Side-chain replacements in a minibinder against bacterial guanylate kinase

Target, bacterial guanylate kinase: MKNKLFVMSSASGAGKSTLQKMVLPDFPDIKYSISATTRKPREGEVDGVHYFFKTREEFEELIKNDGLIEYNEVHGNYYGTPKSFVEKTLAEGNRVLFDLDVFGKVNFDKVYPEATGILILPPSDEELERRLRGRGTDSEEVIQLRLHNAKKEVEFAQTQGKYEYTIVNDDVEKAAEELRAILKK

Starting binder, 65 residues: LKFIEEGKISEERFKELFGDFVAYQLAAYYGDPDIKLDYDDFDLEPPHVKLMFEFMVKSLDEFLQ

Computed backbone of the complex, before any changes:
């Protein structure tokens, strides 16, 4: 499982998506995880590509048989990550990357404790604030709460999470090389 | 919740903030940007949401100091 299952998490505004877009094309054997849901497909969504679309009964059978890494119910629809996706992808000789928040990583580790955790951080509190302000028209109170929460999320990740690697995303090209080095191991 | 009992924020305001927090996290987590929640739209029993609740309570308690 080590070097076959990867979990990337980030504080808000750390640039995780940009790093993934830069680096993952170099690793065609690393597959991005696909969730299961009971909501109906939207126009253009394809089963097995965007989501595994399940009936409620099918999803409840997955719950009963312990077939999910984790799941939640939102607006009367289930969402979760099937263990069978991981098992099939590994059996095909491929690797899997999960993009999880820090809370989901804690629960993921109960199922796959040997997975490689990678935490992406912004370079400073000032840069984090700049990125949060540049996203929207939120009130000053909401911006300050989001900044506070982002700092506490980093604290949570560093004290409660099991992240083997931390990448400070200051220079995006340097951070991408650090990520490549981790994925080559 | 102590900060509600002390009047630092209303119960209604806490529910709004927590619902927004959970919706944001789950939208990113499941890759579904259309997830939008009021507090009453989700179950607190799943371990993922339960951790988010405990986190938010602690974070807000510190923020409102």
């Amino acid at each position: 499982m080590k070097n076959k299952l990867f979990v990337m998490s980030s504080a808000s505004g750390a640039g995780k998506s940009t790093l993934q877009k830069m680096v993952l094309p170099d690793f065609p054997d690393i597959k991005y995880s696909i969730s299961a849901t009971t909501r109906k497909p939207r126009e253009g969504e394809v089963d097995g590509v965007h989501y595994f679309f399940k009936t409620r009964e099918e999803f409840e059978e997955l719950i009963k048989n312990d077939g999910l890494i984790e799941y939640n119910e939102v607006h009367g629809n289930y969402y979760g990550t099937p263990k069978s996706f991981v098992e099939k992808t590994l059996a095909e000789g491929n690797r899997v990357l999960f993009d999880l928040d820090v809370f989901g990583k804690v629960n993921f580790d109960k199922v796959y404790p040997e997975a490689t955790g990678i935490l992406i951080l912004p370079p400073s509190d000032e840069e984090l604030e700049r990125r949060l302000r540049g996203r929207g028209t939120d009130s000053e109170e909401v911006i300050q709460l989001r900044l506070h929460n982002a700092k506490k999320e980093v604290e949570f990740a560093q004290t409660q999470g099991k992240y083997e690697y931390t990448i400070v995303n200051d220079d995006v090209e340097k951070a991408a090389e650090e990520l490549r080095a981790i994925l080559k191991k | 919740l102590k900060f509600i009992e002390e009047g630092k924020i209303s119960e209604e305001r806490f529910k709004e903030l927590f619902g927004d927090f959970v919706a944001y996290q789950l939208a990113a987590y499941y890759g579904d940007p259309d997830i939008k929640l009021d507090y009453d739209d989700f179950d607190l029993e799943p371990p993922h949401v339960k951790l988010m609740f405990e986190f938010m309570v602690k974070s807000l308690d510190e923020f409102l100091q």

In the starting model, the binder's second and third helices lay against a helical part of the target, meeting hydrophobic side chains at F103, V106, F156 and L145. The end of the second helix and the long loop after it reached a more polar part of the target, including R39, R42, E70, N72, H75 and Y79.

All structures and binding outcomes here were computed, and none was measured. Each variant was made from the running best, initially the starting binder, and compared with it.

1. I35→V/F63→I shortened two binder side chains: I35, in the loop against target Y79, and F63, in the third helix against target Q144, L145 and H148. The pair was predicted to be damaging. No reliable model of the complex emerged. Smaller side chains may have covered both patches less well, but their effects could not be separated.

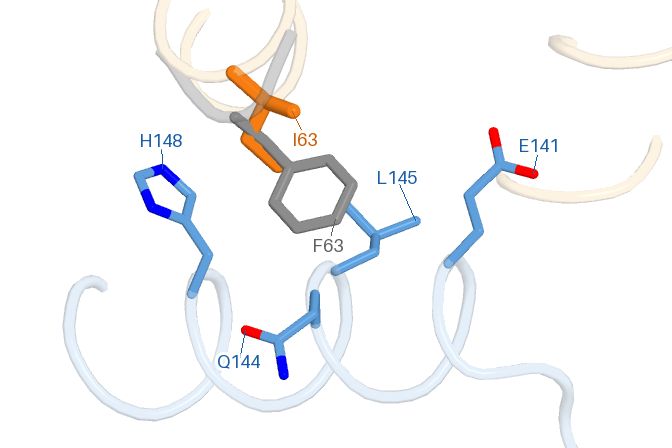
Binder F63→I beside target E141, Q144, L145 and H148, with the old side chain gray, the new one orange and target residues blue. Here and below, any dashes link polar atoms that lie close in one sampled model; the text counts only contacts that most of the models share.

2. L37→I/D43→S changed the binder's loop, where L37 rested on target V74 and H75 and D43 only grazed target E73. The prediction was severely damaging, and the binder could not be placed with confidence. Isoleucine's branch near the backbone or the lost charge might have altered the loop's shape, though the contacts did not settle this.

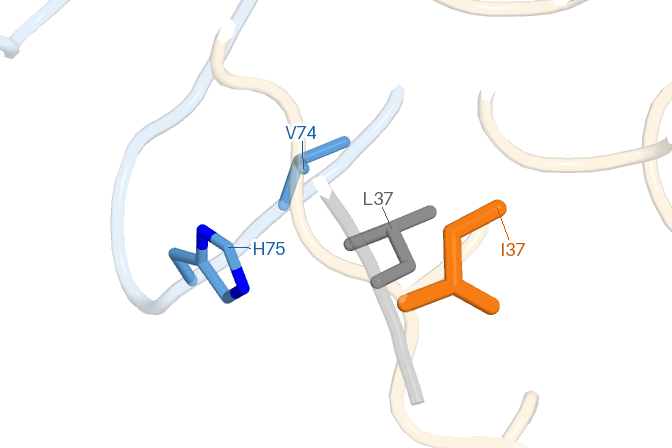
Binder L37→I, overlaid on the earlier pose, with target V74 and H75.

3. F21→R/L51→S replaced two binder residues that touched target F103, from the second and third helices respectively. L51 also reached target V106. Together the replacements were predicted to be highly damaging, leaving no dependable pose. A charged arginine and a small, polar serine were probably poor companions for this hydrophobic patch.

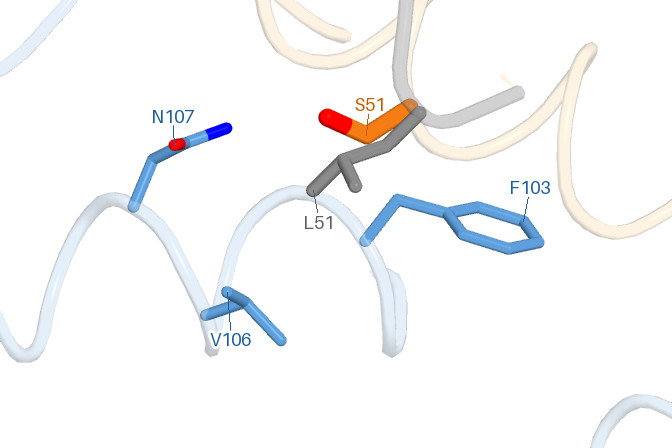
Binder L51→S, overlaid on the earlier pose, with target F103, V106 and N107.

4. F55→V/F63→K removed two aromatic rings from the binder's third helix. F55 had lain against target F103, K152, E153 and F156, and F63 against target Q144, L145 and H148. Modelling rated the variant strongly damaging and gave no trustworthy complex. Valine lacks a ring's reach and lysine its flat face, so packing may have suffered at both sites.

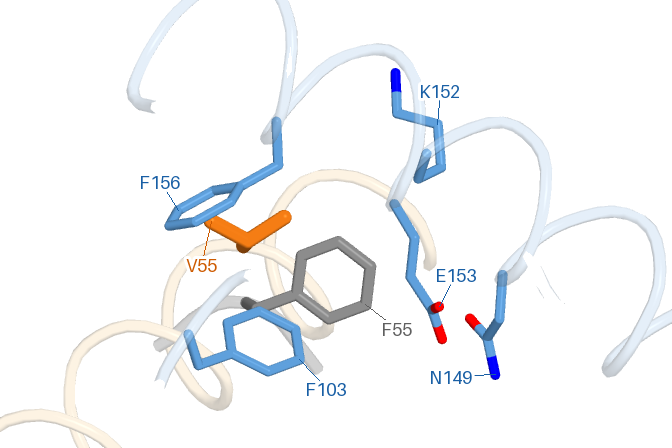
Binder F55→V, overlaid on the earlier pose, with target F103, K152, E153 and F156.

5. F63→Q changed only the binder ring that covered target Q144, L145 and H148. It was predicted to be damaging. The new contacts were uncertain, but this single replacement showed that the position mattered on its own, probably because a polar amide covers the target's leucine less well than a phenyl ring does.

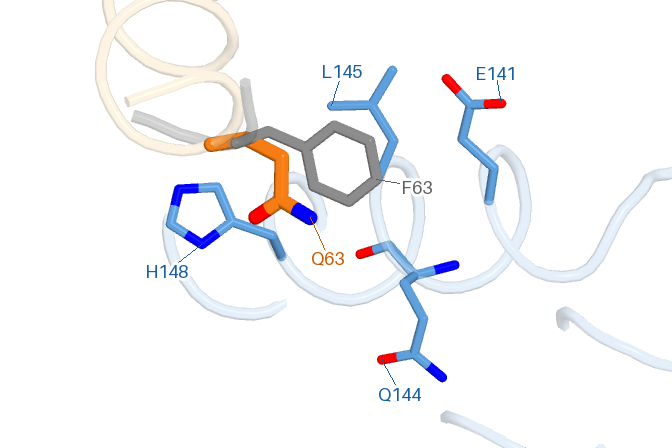
Binder F63→Q with target E141, Q144, L145 and H148.

6. L51→I swapped the third-helix leucine on target F103 and V106 for its isomer. This was predicted to be tolerated, with no clear change, and was not carried forward. Isoleucine kept both contacts and added target F156, while binder Y24 lost its hydrogen bond to target S12. Preserving size and hydrophobic character seemed to be enough here.

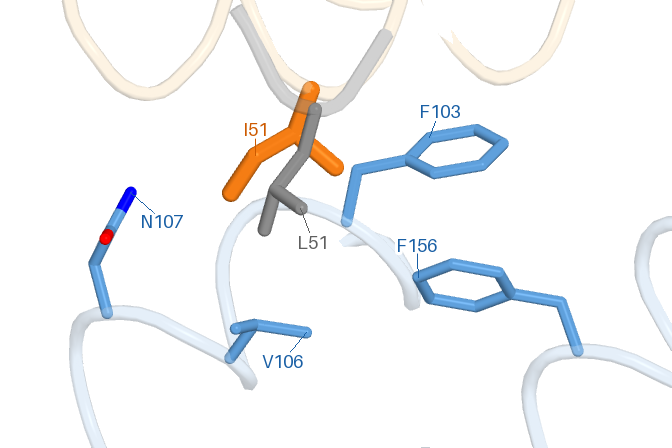
Binder L51→I with target F103, V106, N107 and F156.

7. D41→E/F55→I altered the loop and the third helix. Binder D41 had packed against target H75 and hydrogen-bonded to it, including backbone to backbone, while F55 spanned target F103, K152, E153 and F156. The computed effect was damaging. E41 still hydrogen-bonded to H75 but lost the packing and the backbone pairing, and I55 held only the target's F103 and F156. Either loss could have been responsible.

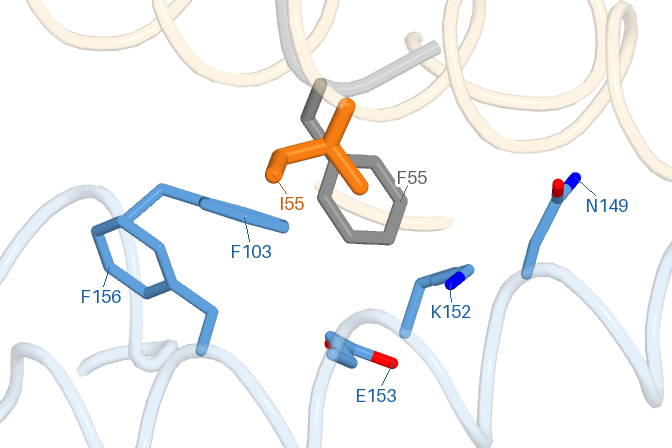
Binder F55→I with target F103, K152, E153 and F156.

8. L17→E/F55→L replaced the second-helix leucine that touched target L145, along with the binder ring beside target F103 and F156. The combination was predicted to be very damaging, and its placement was unresolved. A carboxylate next to a leucine could be costly, as could the smaller side chain at binder position 55.

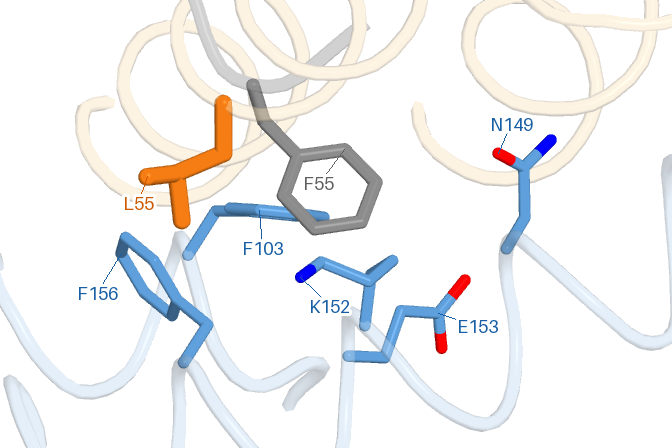
Binder F55→L, overlaid on the earlier pose, with target F103, K152, E153 and F156.

9. I35→N/F55→R put polar side chains where the binder's loop met target Y79 and its third helix met target F103, K152, E153 and F156. A severely damaging prediction followed, with no reliable contacts to inspect. Arginine could in principle pair with target E153, but lost hydrophobic packing at one or both sites probably outweighed any such benefit.

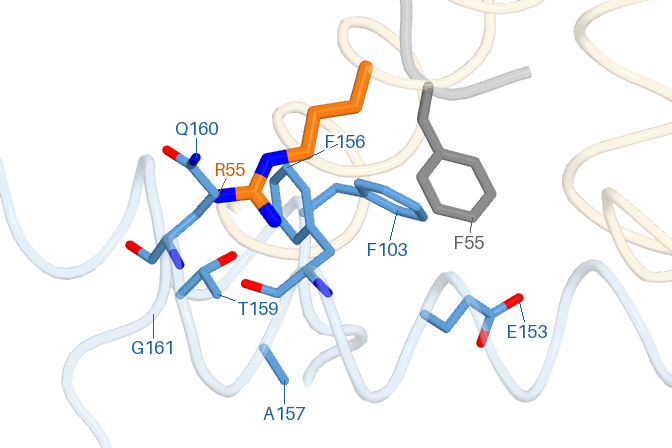
Binder F55→R, overlaid on the earlier pose, with target residues including F103, E153, F156 and Q160.

10. M52→R changed a third-helix methionine that leaned on target F103. Even alone, it was predicted to be highly damaging. No convincing pose was found. Both side chains are long and flexible, so the likely problem was bringing a bulky, charged tip into a hydrophobic contact.

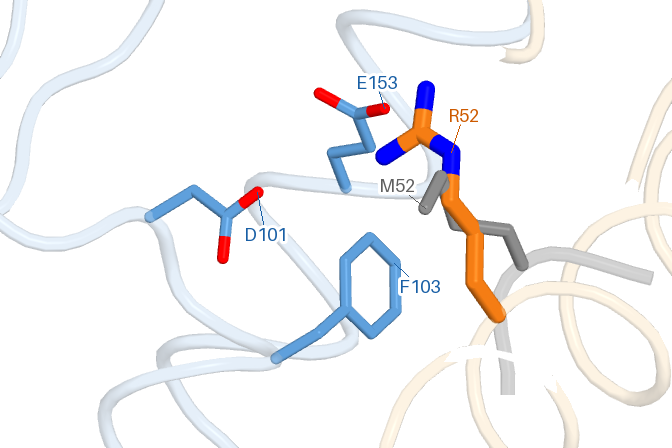
Binder M52→R with target D101, F103 and E153.

11. L60→F enlarged a third-helix residue in contact with target L145. The prediction was neutral, and the running best kept its leucine. Phenylalanine rested on the same target residue, suggesting room for a larger hydrophobic group but little to gain from it.

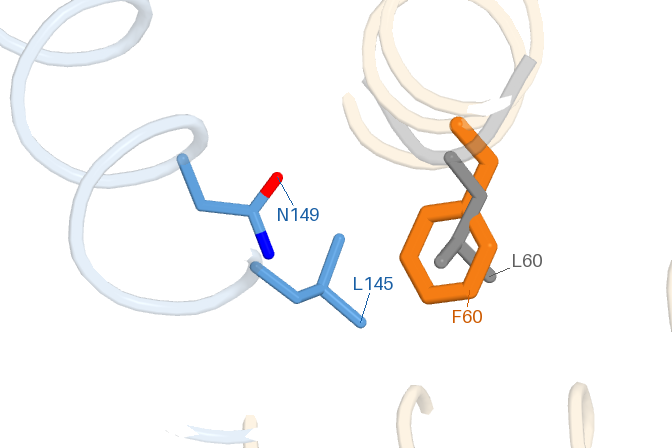
Binder L60→F with target L145 and N149.

12. F21→H exchanged the second-helix ring on target F103 for a smaller, more polar one. It was predicted to be strongly damaging, and the complex could not be modelled reliably. Aromatic shape alone was apparently insufficient, and the position seemed to need phenylalanine's nonpolar surface.

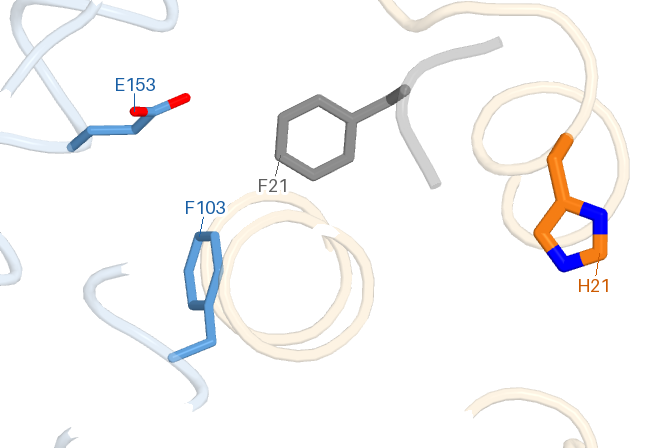
Binder F21→H, overlaid on the earlier pose, with target F103 and E153.

13. P46→E replaced a loop proline, just ahead of the third helix, that brushed target Y71 and N72. The variant was predicted to be advantageous and became the running best. Glutamate only skimmed N72, while binder F55 gained contact with target N149. The local contacts did not explain the gain, although removing proline's backbone constraint may have let the helix settle differently.

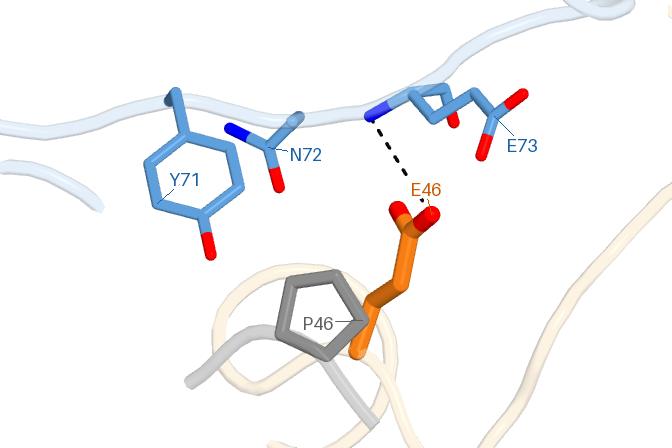
Binder P46→E with target Y71, N72 and E73.

14. Y29→N/M56→F changed both contacting helices. In the running best, binder Y29 lay against target E70, L100, D101 and G104, and M56 against target L145. Modelling found the pair advantageous, and both were carried forward. N29 retained L100 and hydrogen-bonded to the backbone of D101, while F56 stayed on L145. Binder H48 also gained packing on target G104 and a hydrogen bond to its backbone. The benefit could have come from these polar contacts, from fuller coverage of L145, or from both.

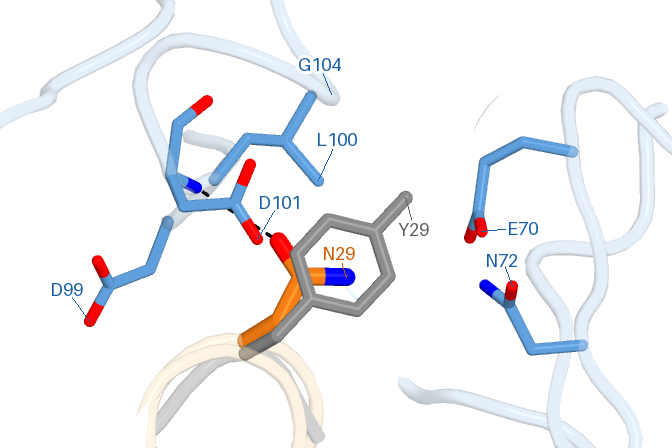
Binder Y29→N with target residues including E70, L100, D101 and G104.

15. F21→N placed a small amide in the second helix, where the ring now touched target F103 and N149. The replacement was predicted to be damaging and was dropped. Asparagine made only glancing contact with N149, and binder Q25 also lost its packing on F103, although binder Y24 picked up target R135. As with histidine, poorer hydrophobic coverage of F103 was the likely cost.

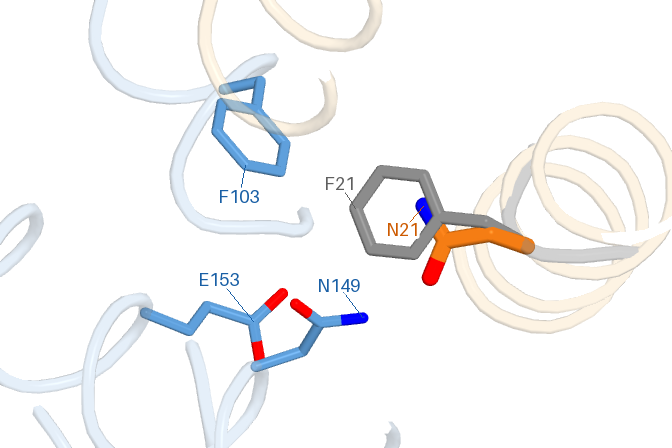
Binder F21→N with target F103, N149 and E153.

16. F63→A cut the third-helix side chain on target Q144, L145 and H148 down to a methyl group. Its predicted effect was damaging, so phenylalanine stayed. Alanine reached only H148. Together with the glutamine variant, this suggested that the site favored a broad, nonpolar side chain able to span a turn of the target helix.

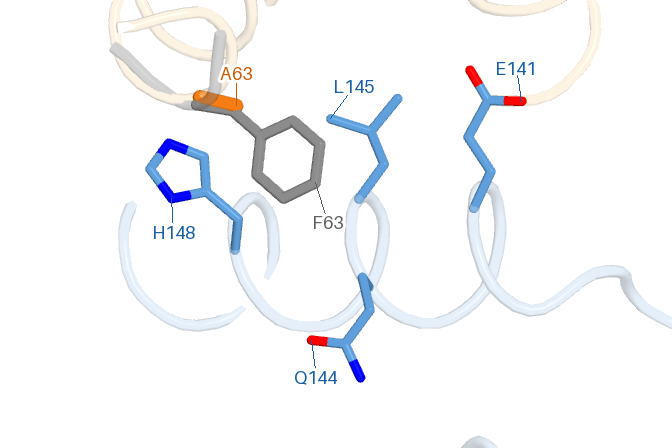
Binder F63→A with target E141, Q144, L145 and H148.

17. E46→N shortened and neutralized the loop glutamate, which lightly touched target Y71 and N72. This was predicted to be advantageous, giving a new running best. Asparagine hydrogen-bonded to the backbone of Y71, and binder N29 gained a hydrogen bond to target D101. An amide can donate hydrogen bonds as well as accept them, which may have suited this target strand better than glutamate or proline did.

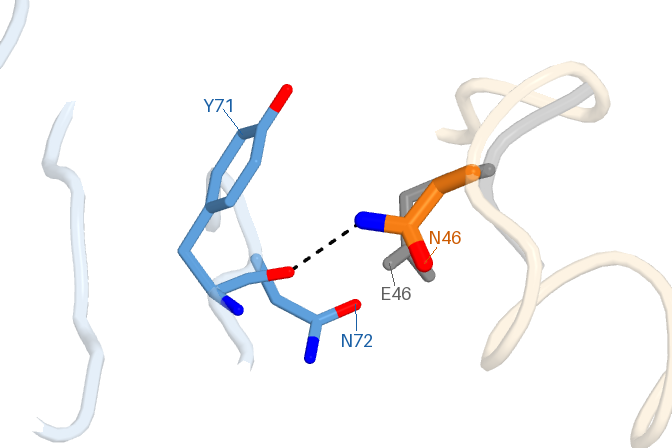
Binder E46→N with target Y71 and N72.

18. L37→A/F42→L reduced two hydrophobic residues in the binder's loop. L37 sat against target V74, whereas F42 had no persistent target contact. The pair came out as advantageous in the prediction, and both were kept. A37 scarcely reached V74, and L42 grazed target E73 and V74. Binder D38 gained a hydrogen bond to target H75, and binder Y30 gained packing on target G80. Meanwhile, binder N29 lost its packing and its newly gained hydrogen bond with target D101, and binder I35 came off V74. The loop may have settled more comfortably, but these mixed changes offered no clear explanation and singled out neither replacement.

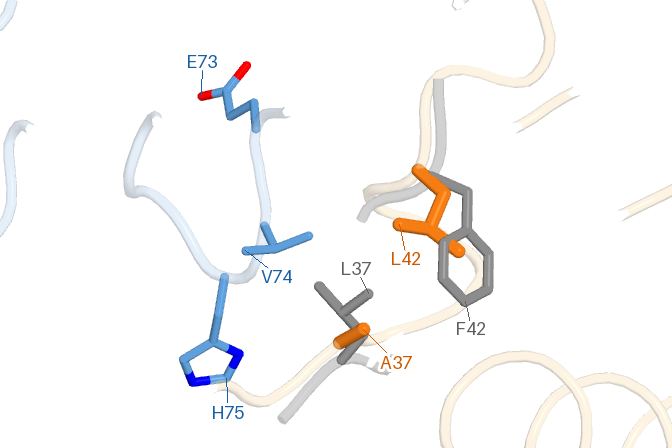
Binder L37→A/F42→L with target E73, V74 and H75.

The best design overall carried Y29→N/L37→A/F42→L/P46→N/M56→F. It was predicted to be far better than the starting binder, and its interface was modelled with confidence.

Final binder: LKFIEEGKISEERFKELFGDFVAYQLAANYGDPDIKADYDDLDLENPHVKLMFEFFVKSLDEFLQ

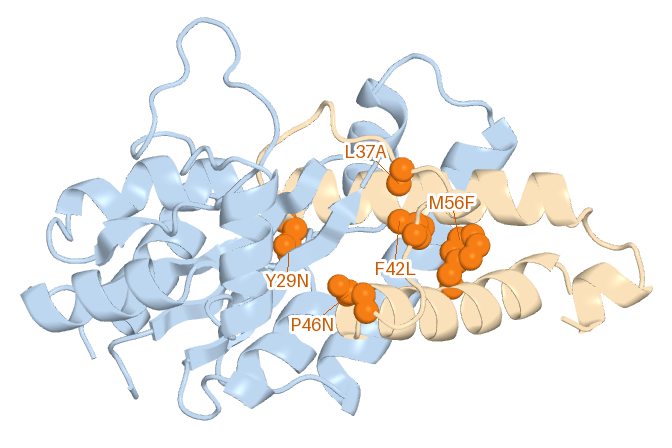
The whole final complex, with the target pale blue, the binder pale orange and side chains that differ from the start as orange spheres.

Against this target, the predictions favored hydrophobic coverage of two patches. Binder F21, L51, M52 and F55 surrounded target F103, while binder L17, F56, L60 and F63 covered target L145. Single replacements supported keeping phenylalanine at binder positions 21 and 63 and methionine at 52, whereas 51 and 60 each accepted another hydrophobic residue. Every variant lacking F55 fared worse, although each also carried a second replacement.

On the polar side, the predictions favored asparagine at binder position 46 and, alongside F56, at 29, both bonding to the target's backbone. Smaller side chains at binder positions 37 and 42 were favored as a pair. The final model also retained salt bridges from binder D32 to target R39 and R42 and from binder D34 to target R42, plus hydrogen bonds from binder Y30 and H48 to target N72, though no variant tested those binder positions. Above all, the predictions favored keeping charged, polar or much smaller side chains out of the hydrophobic positions facing target F103 and L145.